Client: The target is the RGS domain of chicken regulator of G-protein signaling 4: SLENLIHHDRGLAAFRAFLKSEYSEENIEFWVSCEDYKKTKSPAKLSTKARKIYDEFISVQATKEVNLDSCTREKTSHNMLEPTLSCFDEAQRKIFTLMEKDSYRRFLKSPYLDLVS

The starting nanobody, numbered sequentially, is: QVQLVESGGGVVQAGGSLRLSCAASGSDYRIYVMAWYRQAPGNVRRLVAAIKTSGGETNYEDSVRGRFTISRDNAENTVSLQMNSLKPEDTAIYYCNVMSYYTETLERYDSWGQGTQVTVSS

Consultant: All structures and outcomes here are computed predictions, not measurements.

Client: What does Tyr32Leu do in the nanobody's CDR1?

Consultant: It scores below the starting design. Neither has a reliable pose, so contacts cannot explain the difference, and the start remains our template.

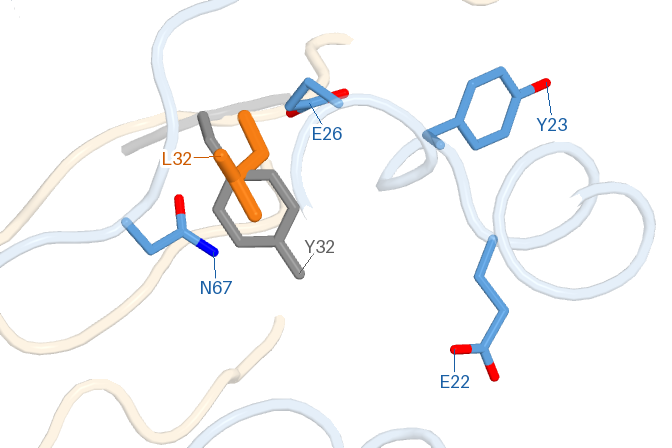
Tyr32Leu near target Glu22, Tyr23, Glu26 and Asn67, with the old side chain gray, the new one orange and target residues blue. Dashes in these pictures mark polar contacts in a single prediction; the text follows the consensus of the predictions, so the two can differ.

Client: What about Arg30Gly/Tyr32Phe/Tyr101Arg/Leu106Gln, across CDR1 and CDR3?

Consultant: This variant is a poorer predicted binder. Its placement is uncertain too, and no single change can be blamed.

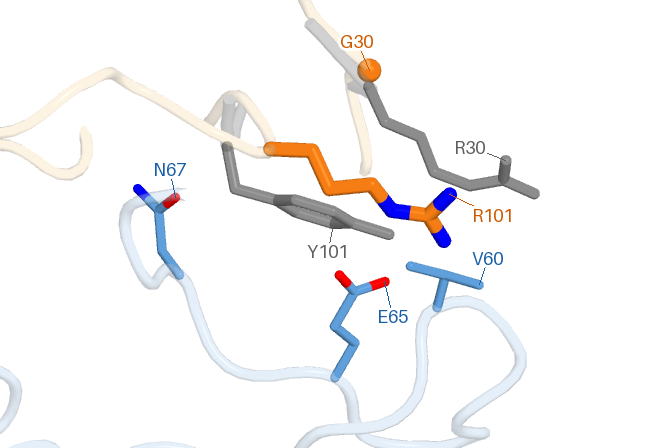
Tyr101Arg and Arg30Gly near target Val60, Glu65 and Asn67, with the old binder laid onto the new pose.

Client: And Asn59Val in CDR2, together with Tyr101Asn?

Consultant: The pair is expected to hurt. There is still no dependable pose to interpret.

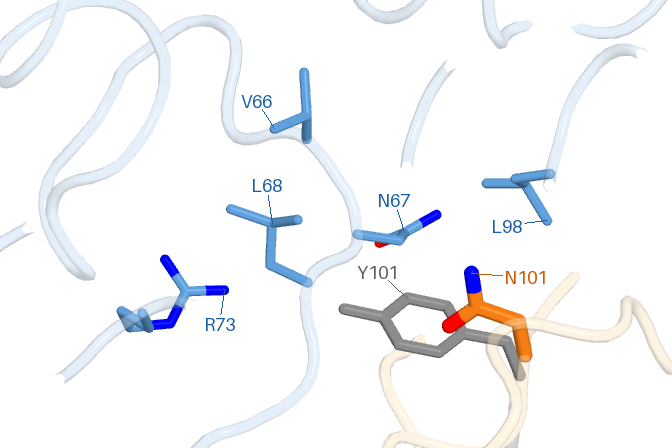
Tyr101Asn near target Val66, Asn67, Leu68, Arg73 and Leu98.

Client: How does Tyr101Asn fare alone?

Consultant: It also scores below the template. Losing the aromatic side chain is costly by itself, though the unsettled pose does not show why.

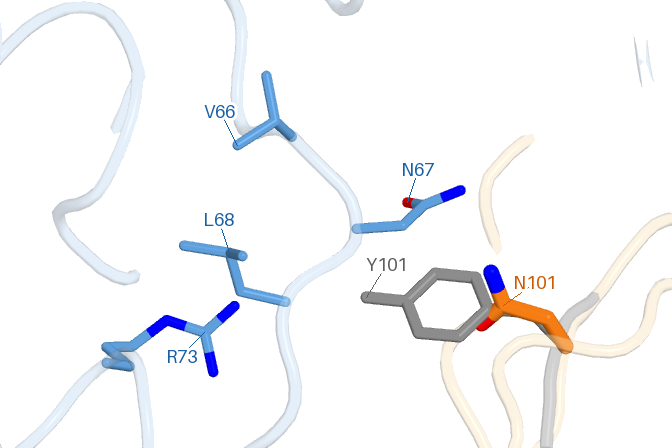
Tyr101Asn near target Val66, Asn67, Leu68 and Arg73.

Client: What happens with Asp110Ile in CDR3?

Consultant: It is expected to help, and becomes the template. A credible pose now appears, yet Ile110 makes no consistent contact with the target. The effect may be indirect, through the loop's shape or the removal of negative charge near an acidic surface.

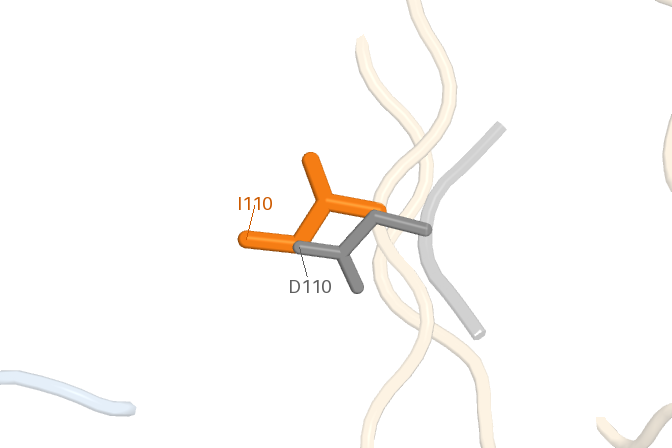
Asp110Ile, with no target residue close enough to draw.

Client: And Thr105Ser, in the same loop?

Consultant: It scores level with the template, so Thr105 stays. Both side chains only graze target Leu98, and the methyl group seems to matter little.

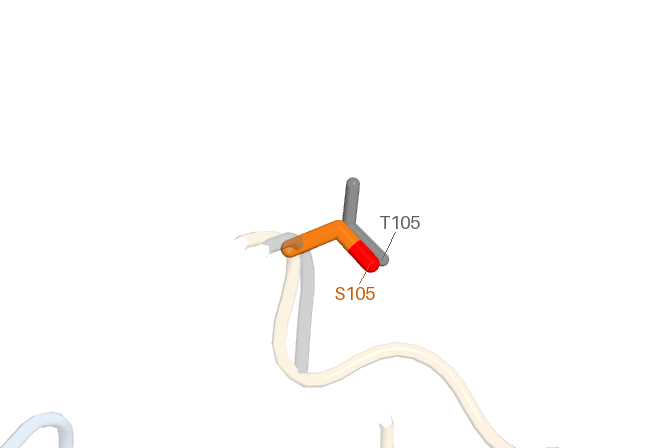
Thr105Ser, with no target residue close enough to draw.

Client: What about its neighbor, with Leu106Gly?

Consultant: That gives a far better predicted binder, and the new template. Leucine rested against target Leu68 and Leu98, whereas glycine only brushes Asn67, Asp69 and Leu98. However, binder Tyr101 gains hydrogen bonds to target Glu65 and Arg73, and binder Asn59 to target Tyr23. Glycine's small size and flexibility probably let the loop settle into a better position.

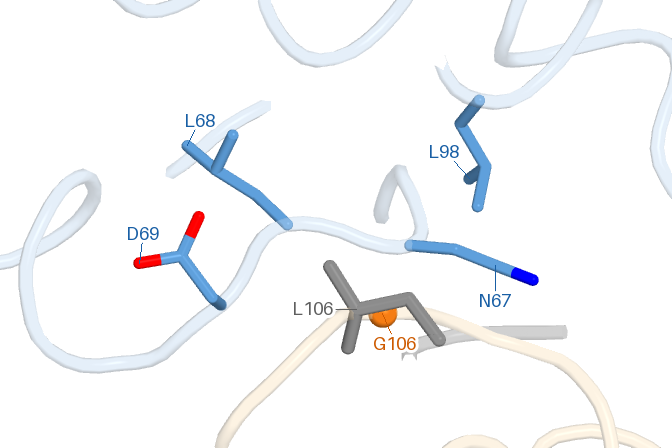
Leu106Gly near target Asn67, Leu68, Asp69 and Leu98.

Client: How does Tyr32Leu/Glu57Tyr/Met99His/Glu107Gln do, spanning all three CDRs?

Consultant: It scores above the template, and all four changes carry forward. Tyr32 only skimmed target Glu22, Tyr23 and Asn67, while Leu32 packs against Glu65. Glu57 formed a salt bridge with target Lys20 but lay near the like-charged Glu25, and Tyr57 has no lasting contact. Binder position 99 still leans on target Tyr23, and 107 still grazes Leu98.

Elsewhere, the binder's Gly106 backbone gains a hydrogen bond to target Asn67, while binder Ser54 loses its bond to the target's Glu65 backbone. Binder Arg108 leaves target Asp102 and the repelling Arg106 to lie against Ser24 and Asn67. No change can take sole credit, but Leu32, unfavorable on the starting design, is at least tolerated here.

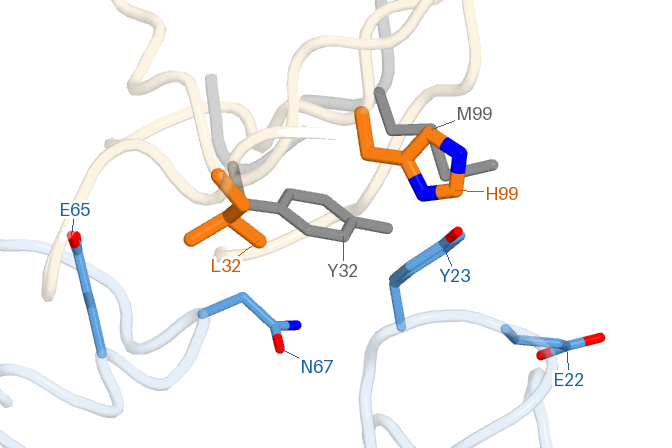
Tyr32Leu and Met99His near target Glu22, Tyr23, Glu65 and Asn67.

Client: What does Lys52Tyr do in CDR2?

Consultant: It is expected to hurt, so Lys52 stays. Lysine forms salt bridges with Glu25 and Glu26 on a target helix, while tyrosine only packs against Tyr23. Binder Arg108 picks up Glu26 and binder Arg30 meets target Val60, but these apparently cannot replace a well-placed positive charge.

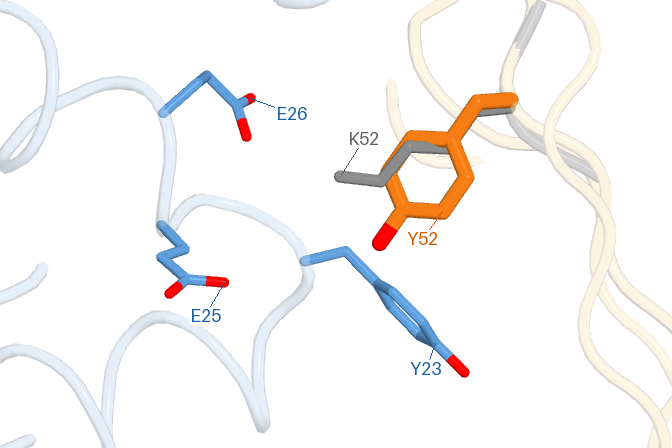
Lys52Tyr near target Tyr23, Glu25 and Glu26.

Client: And Ala50Ile/Glu104Met, in CDR2 and CDR3?

Consultant: This is a better predicted binder and takes over as the template. Ile50 sits against target Tyr23 as alanine did, with more hydrophobic surface to offer, while binder Val33 loses that contact. Position 104 hardly reaches target Asp69 either way. Binder Ser54 also gains a hydrogen bond to the target's Thr63 backbone. This variant alone cannot separate the two changes.

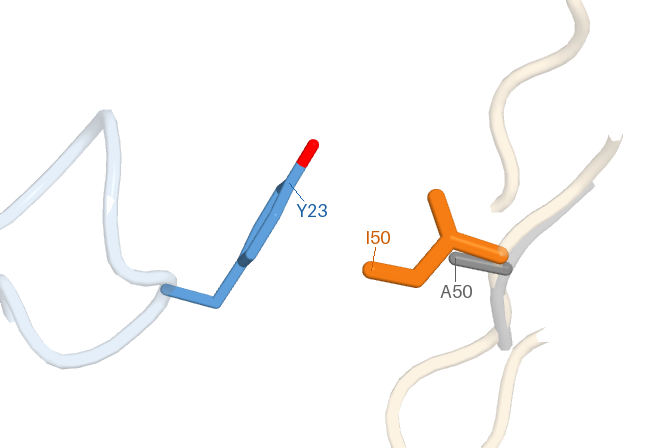
Ala50Ile beside target Tyr23.

Client: What about Tyr101Leu?

Consultant: It scores far below the template and has no reliable pose. Tyr101 hydrogen-bonds to target Glu65 and Arg73 while packing against Glu65 and Asn67. Leucine has neither the hydroxyl nor the flat ring, which probably explains the loss.

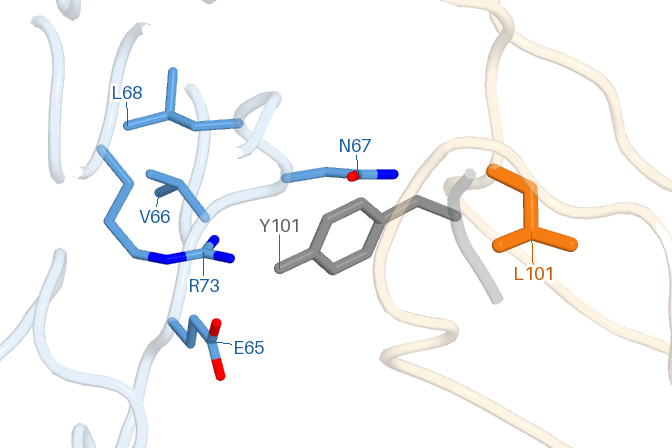
Tyr101Leu near target Glu65, Val66, Asn67, Leu68 and Arg73.

Client: And Gln107Glu, restoring the original residue?

Consultant: The result is a far poorer predicted binder, with uncertain placement. Gln107 only brushes target Leu98, Lys101 and Asp102, so lost contacts explain little. A negative charge near Asp102 may be unwelcome, even with Lys101 nearby. We keep glutamine.

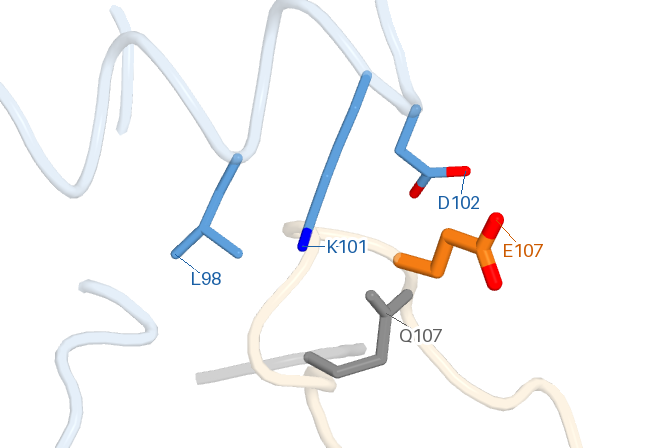
Gln107Glu near target Leu98, Lys101 and Asp102, with the variant laid onto the earlier pose.

Client: How does Thr103Leu fare in CDR3?

Consultant: The prediction is essentially unchanged, and Thr103 stays. Leucine loses a hydrogen bond to target Ser70 but keeps the one joining the two backbones. The main chain seems to do the important work here.

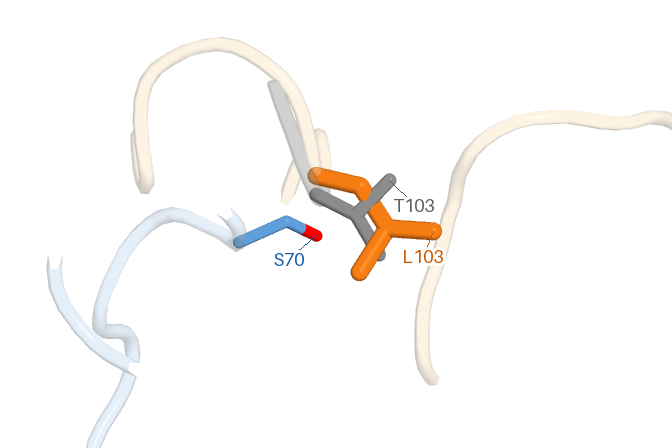
Thr103Leu beside target Ser70.

Client: What about Met104Gln?

Consultant: It scores about the same, so the template stands. Both residues make only glancing contact with target Asp69, suggesting that methionine's hydrophobicity contributes little.

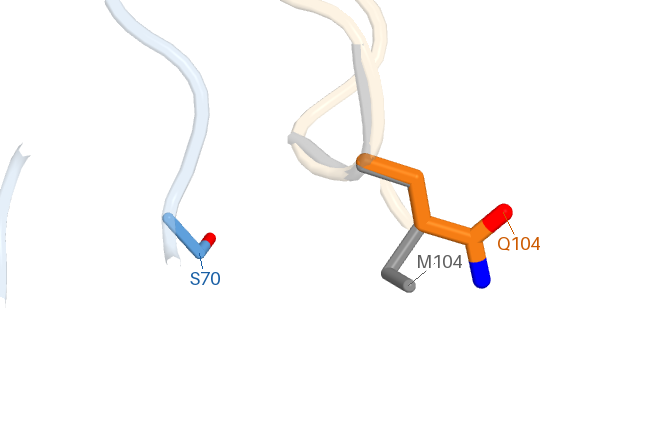
Met104Gln near target Ser70.

Client: And Arg30Asn in CDR1?

Consultant: It is expected to hurt badly. Arginine forms a salt bridge with target Glu65 and a hydrogen bond to the Val60 backbone, while the shorter, neutral asparagine holds no steady contact. The pose shifts, parting binder Ser54 from target Thr63 and breaking binder Tyr101's bond to Glu65. New contacts from binder Leu32 to target Asn67, and from binder Leu47 and Lys52 to target Tyr23, do not compensate. Arg30 likely anchors the nanobody's orientation.

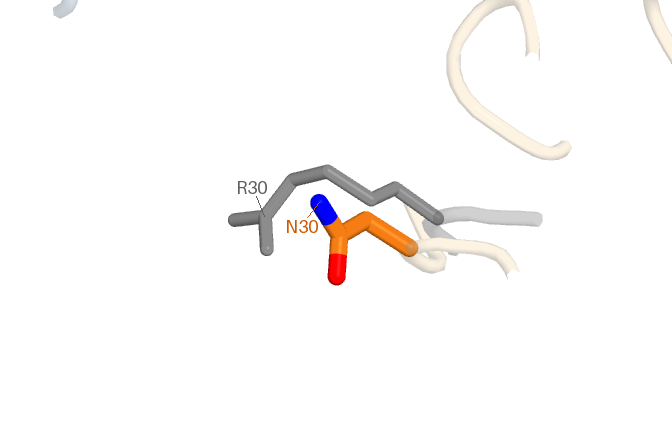
Arg30Asn, with the old binder laid onto the new pose and no target residue close enough to draw.

Client: What happens with Tyr101Ile/Thr105Trp?

Consultant: The variant falls far below the template and lacks a dependable pose. Isoleucine cannot make tyrosine's hydrogen bonds, which may be reason enough, given the leucine result. Thr105 only skimmed target Asp69 and Leu98, and tryptophan's own effect cannot be separated.

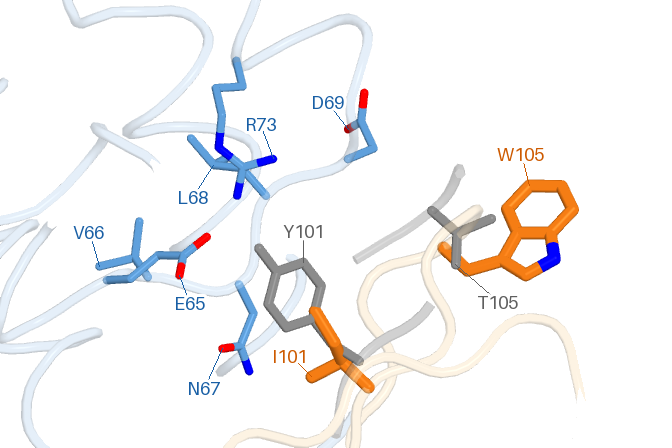
Tyr101Ile and Thr105Trp near target Glu65, Asn67, Asp69 and Arg73.

Client: What if Ile50Ala puts the alanine back?

Consultant: That makes a poorer predicted binder. Alanine still contacts target Tyr23, and binder Val33 rejoins it, but isoleucine presumably fills the space better. This supports a role for Ile50 in the earlier paired gain.

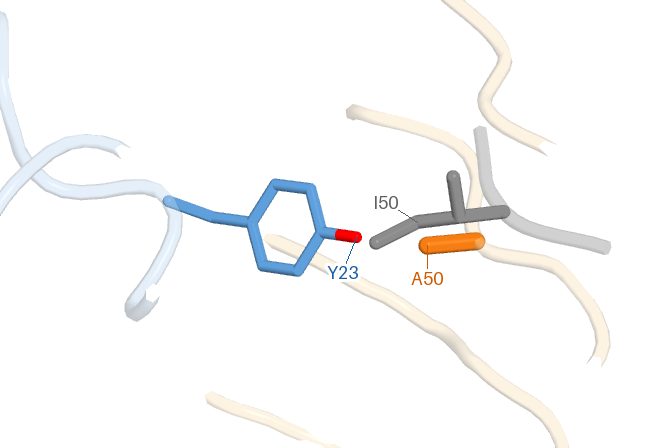
Ile50Ala beside target Tyr23.

Client: And Ile50Asp?

Consultant: It scores below the template as well. Aspartate packs against target Tyr23 and hydrogen-bonds to it, and binder Val33 and His99 also meet that residue. But binder Lys52 loses its Tyr23 packing, and binder Ser54 its bond to target Thr63. As with alanine, the missing hydrophobic bulk is a likely cause, and burying a charge may add a cost.

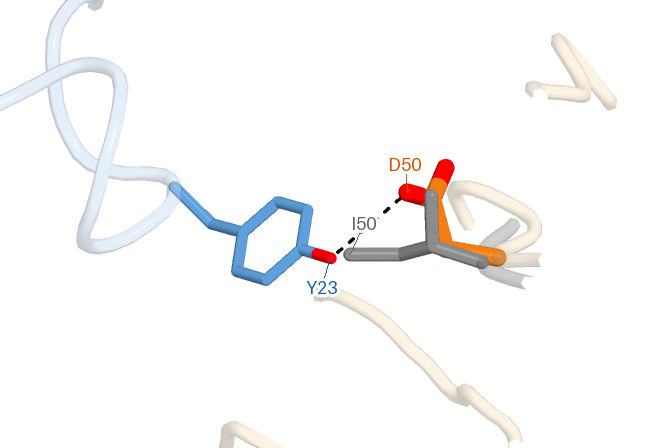
Ile50Asp beside target Tyr23.

Client: What does Ser54Gly do in CDR2?

Consultant: It is expected to hurt greatly, and no reliable pose remains. Serine nestles against target Thr63 and hydrogen-bonds to its backbone. Glycine removes the side chain and may also loosen the loop.

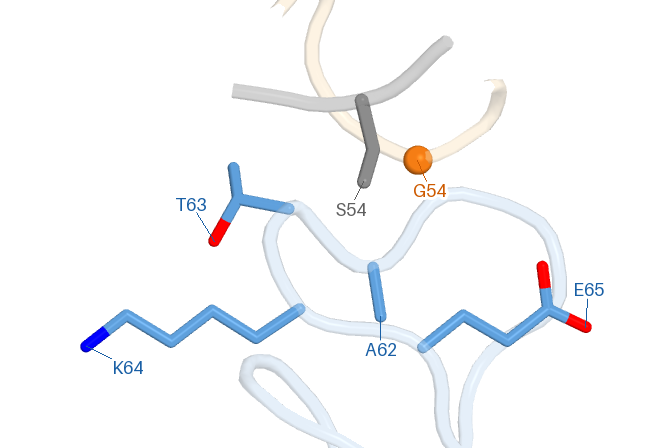
Ser54Gly near target Ala62, Thr63, Lys64 and Glu65.

Client: Which design comes out best overall?

Consultant: The template carrying Tyr32Leu/Ala50Ile/Glu57Tyr/Met99His/Glu104Met/Leu106Gly/Glu107Gln/Asp110Ile is a far better predicted binder than the start, with a confidently modelled interface.

Its sequence is: QVQLVESGGGVVQAGGSLRLSCAASGSDYRILVMAWYRQAPGNVRRLVAIIKTSGGYTNYEDSVRGRFTISRDNAENTVSLQMNSLKPEDTAIYYCNVHSYYTMTGQRYISWGQGTQVTVSS

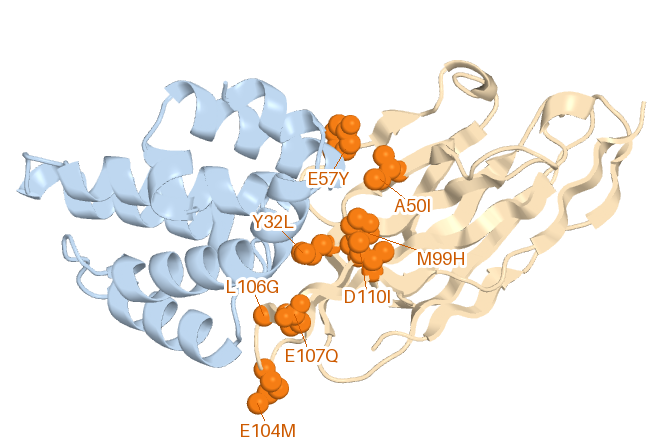
The final complex, with the target pale blue, the binder pale orange and side chains that differ from the start as orange spheres.

Client: So what does this target want from a binder?

Consultant: The predictions favor a grip on two regions. Along the target's loop from Val60 to Asp69 and the adjoining helix, they favor a long, positive Arg30 reaching Glu65, a small hydroxyl-bearing Ser54 at Thr63, and an aromatic Tyr101 bridging Glu65 and Arg73. Binder Leu32 adds packing on Glu65. The binder's backbone matters too, with flexible Gly106 bonding to target Asn67 and position 103 to Ser70.

Around target Tyr23, they favor a bulky hydrophobic residue at binder position 50 and a positive Lys52 facing Glu25 and Glu26, with binder Arg108 resting against target Ser24 and Asn67. Neutral Gln107 and Ile110 are preferred to the original acids despite making little or no contact, while binder positions 103 to 105 tolerate the single substitutions tried.

The predictions argue against replacing Arg30, Lys52, Ser54 or Tyr101, against leucine at 106, and against an acid at 50, 107 or 110.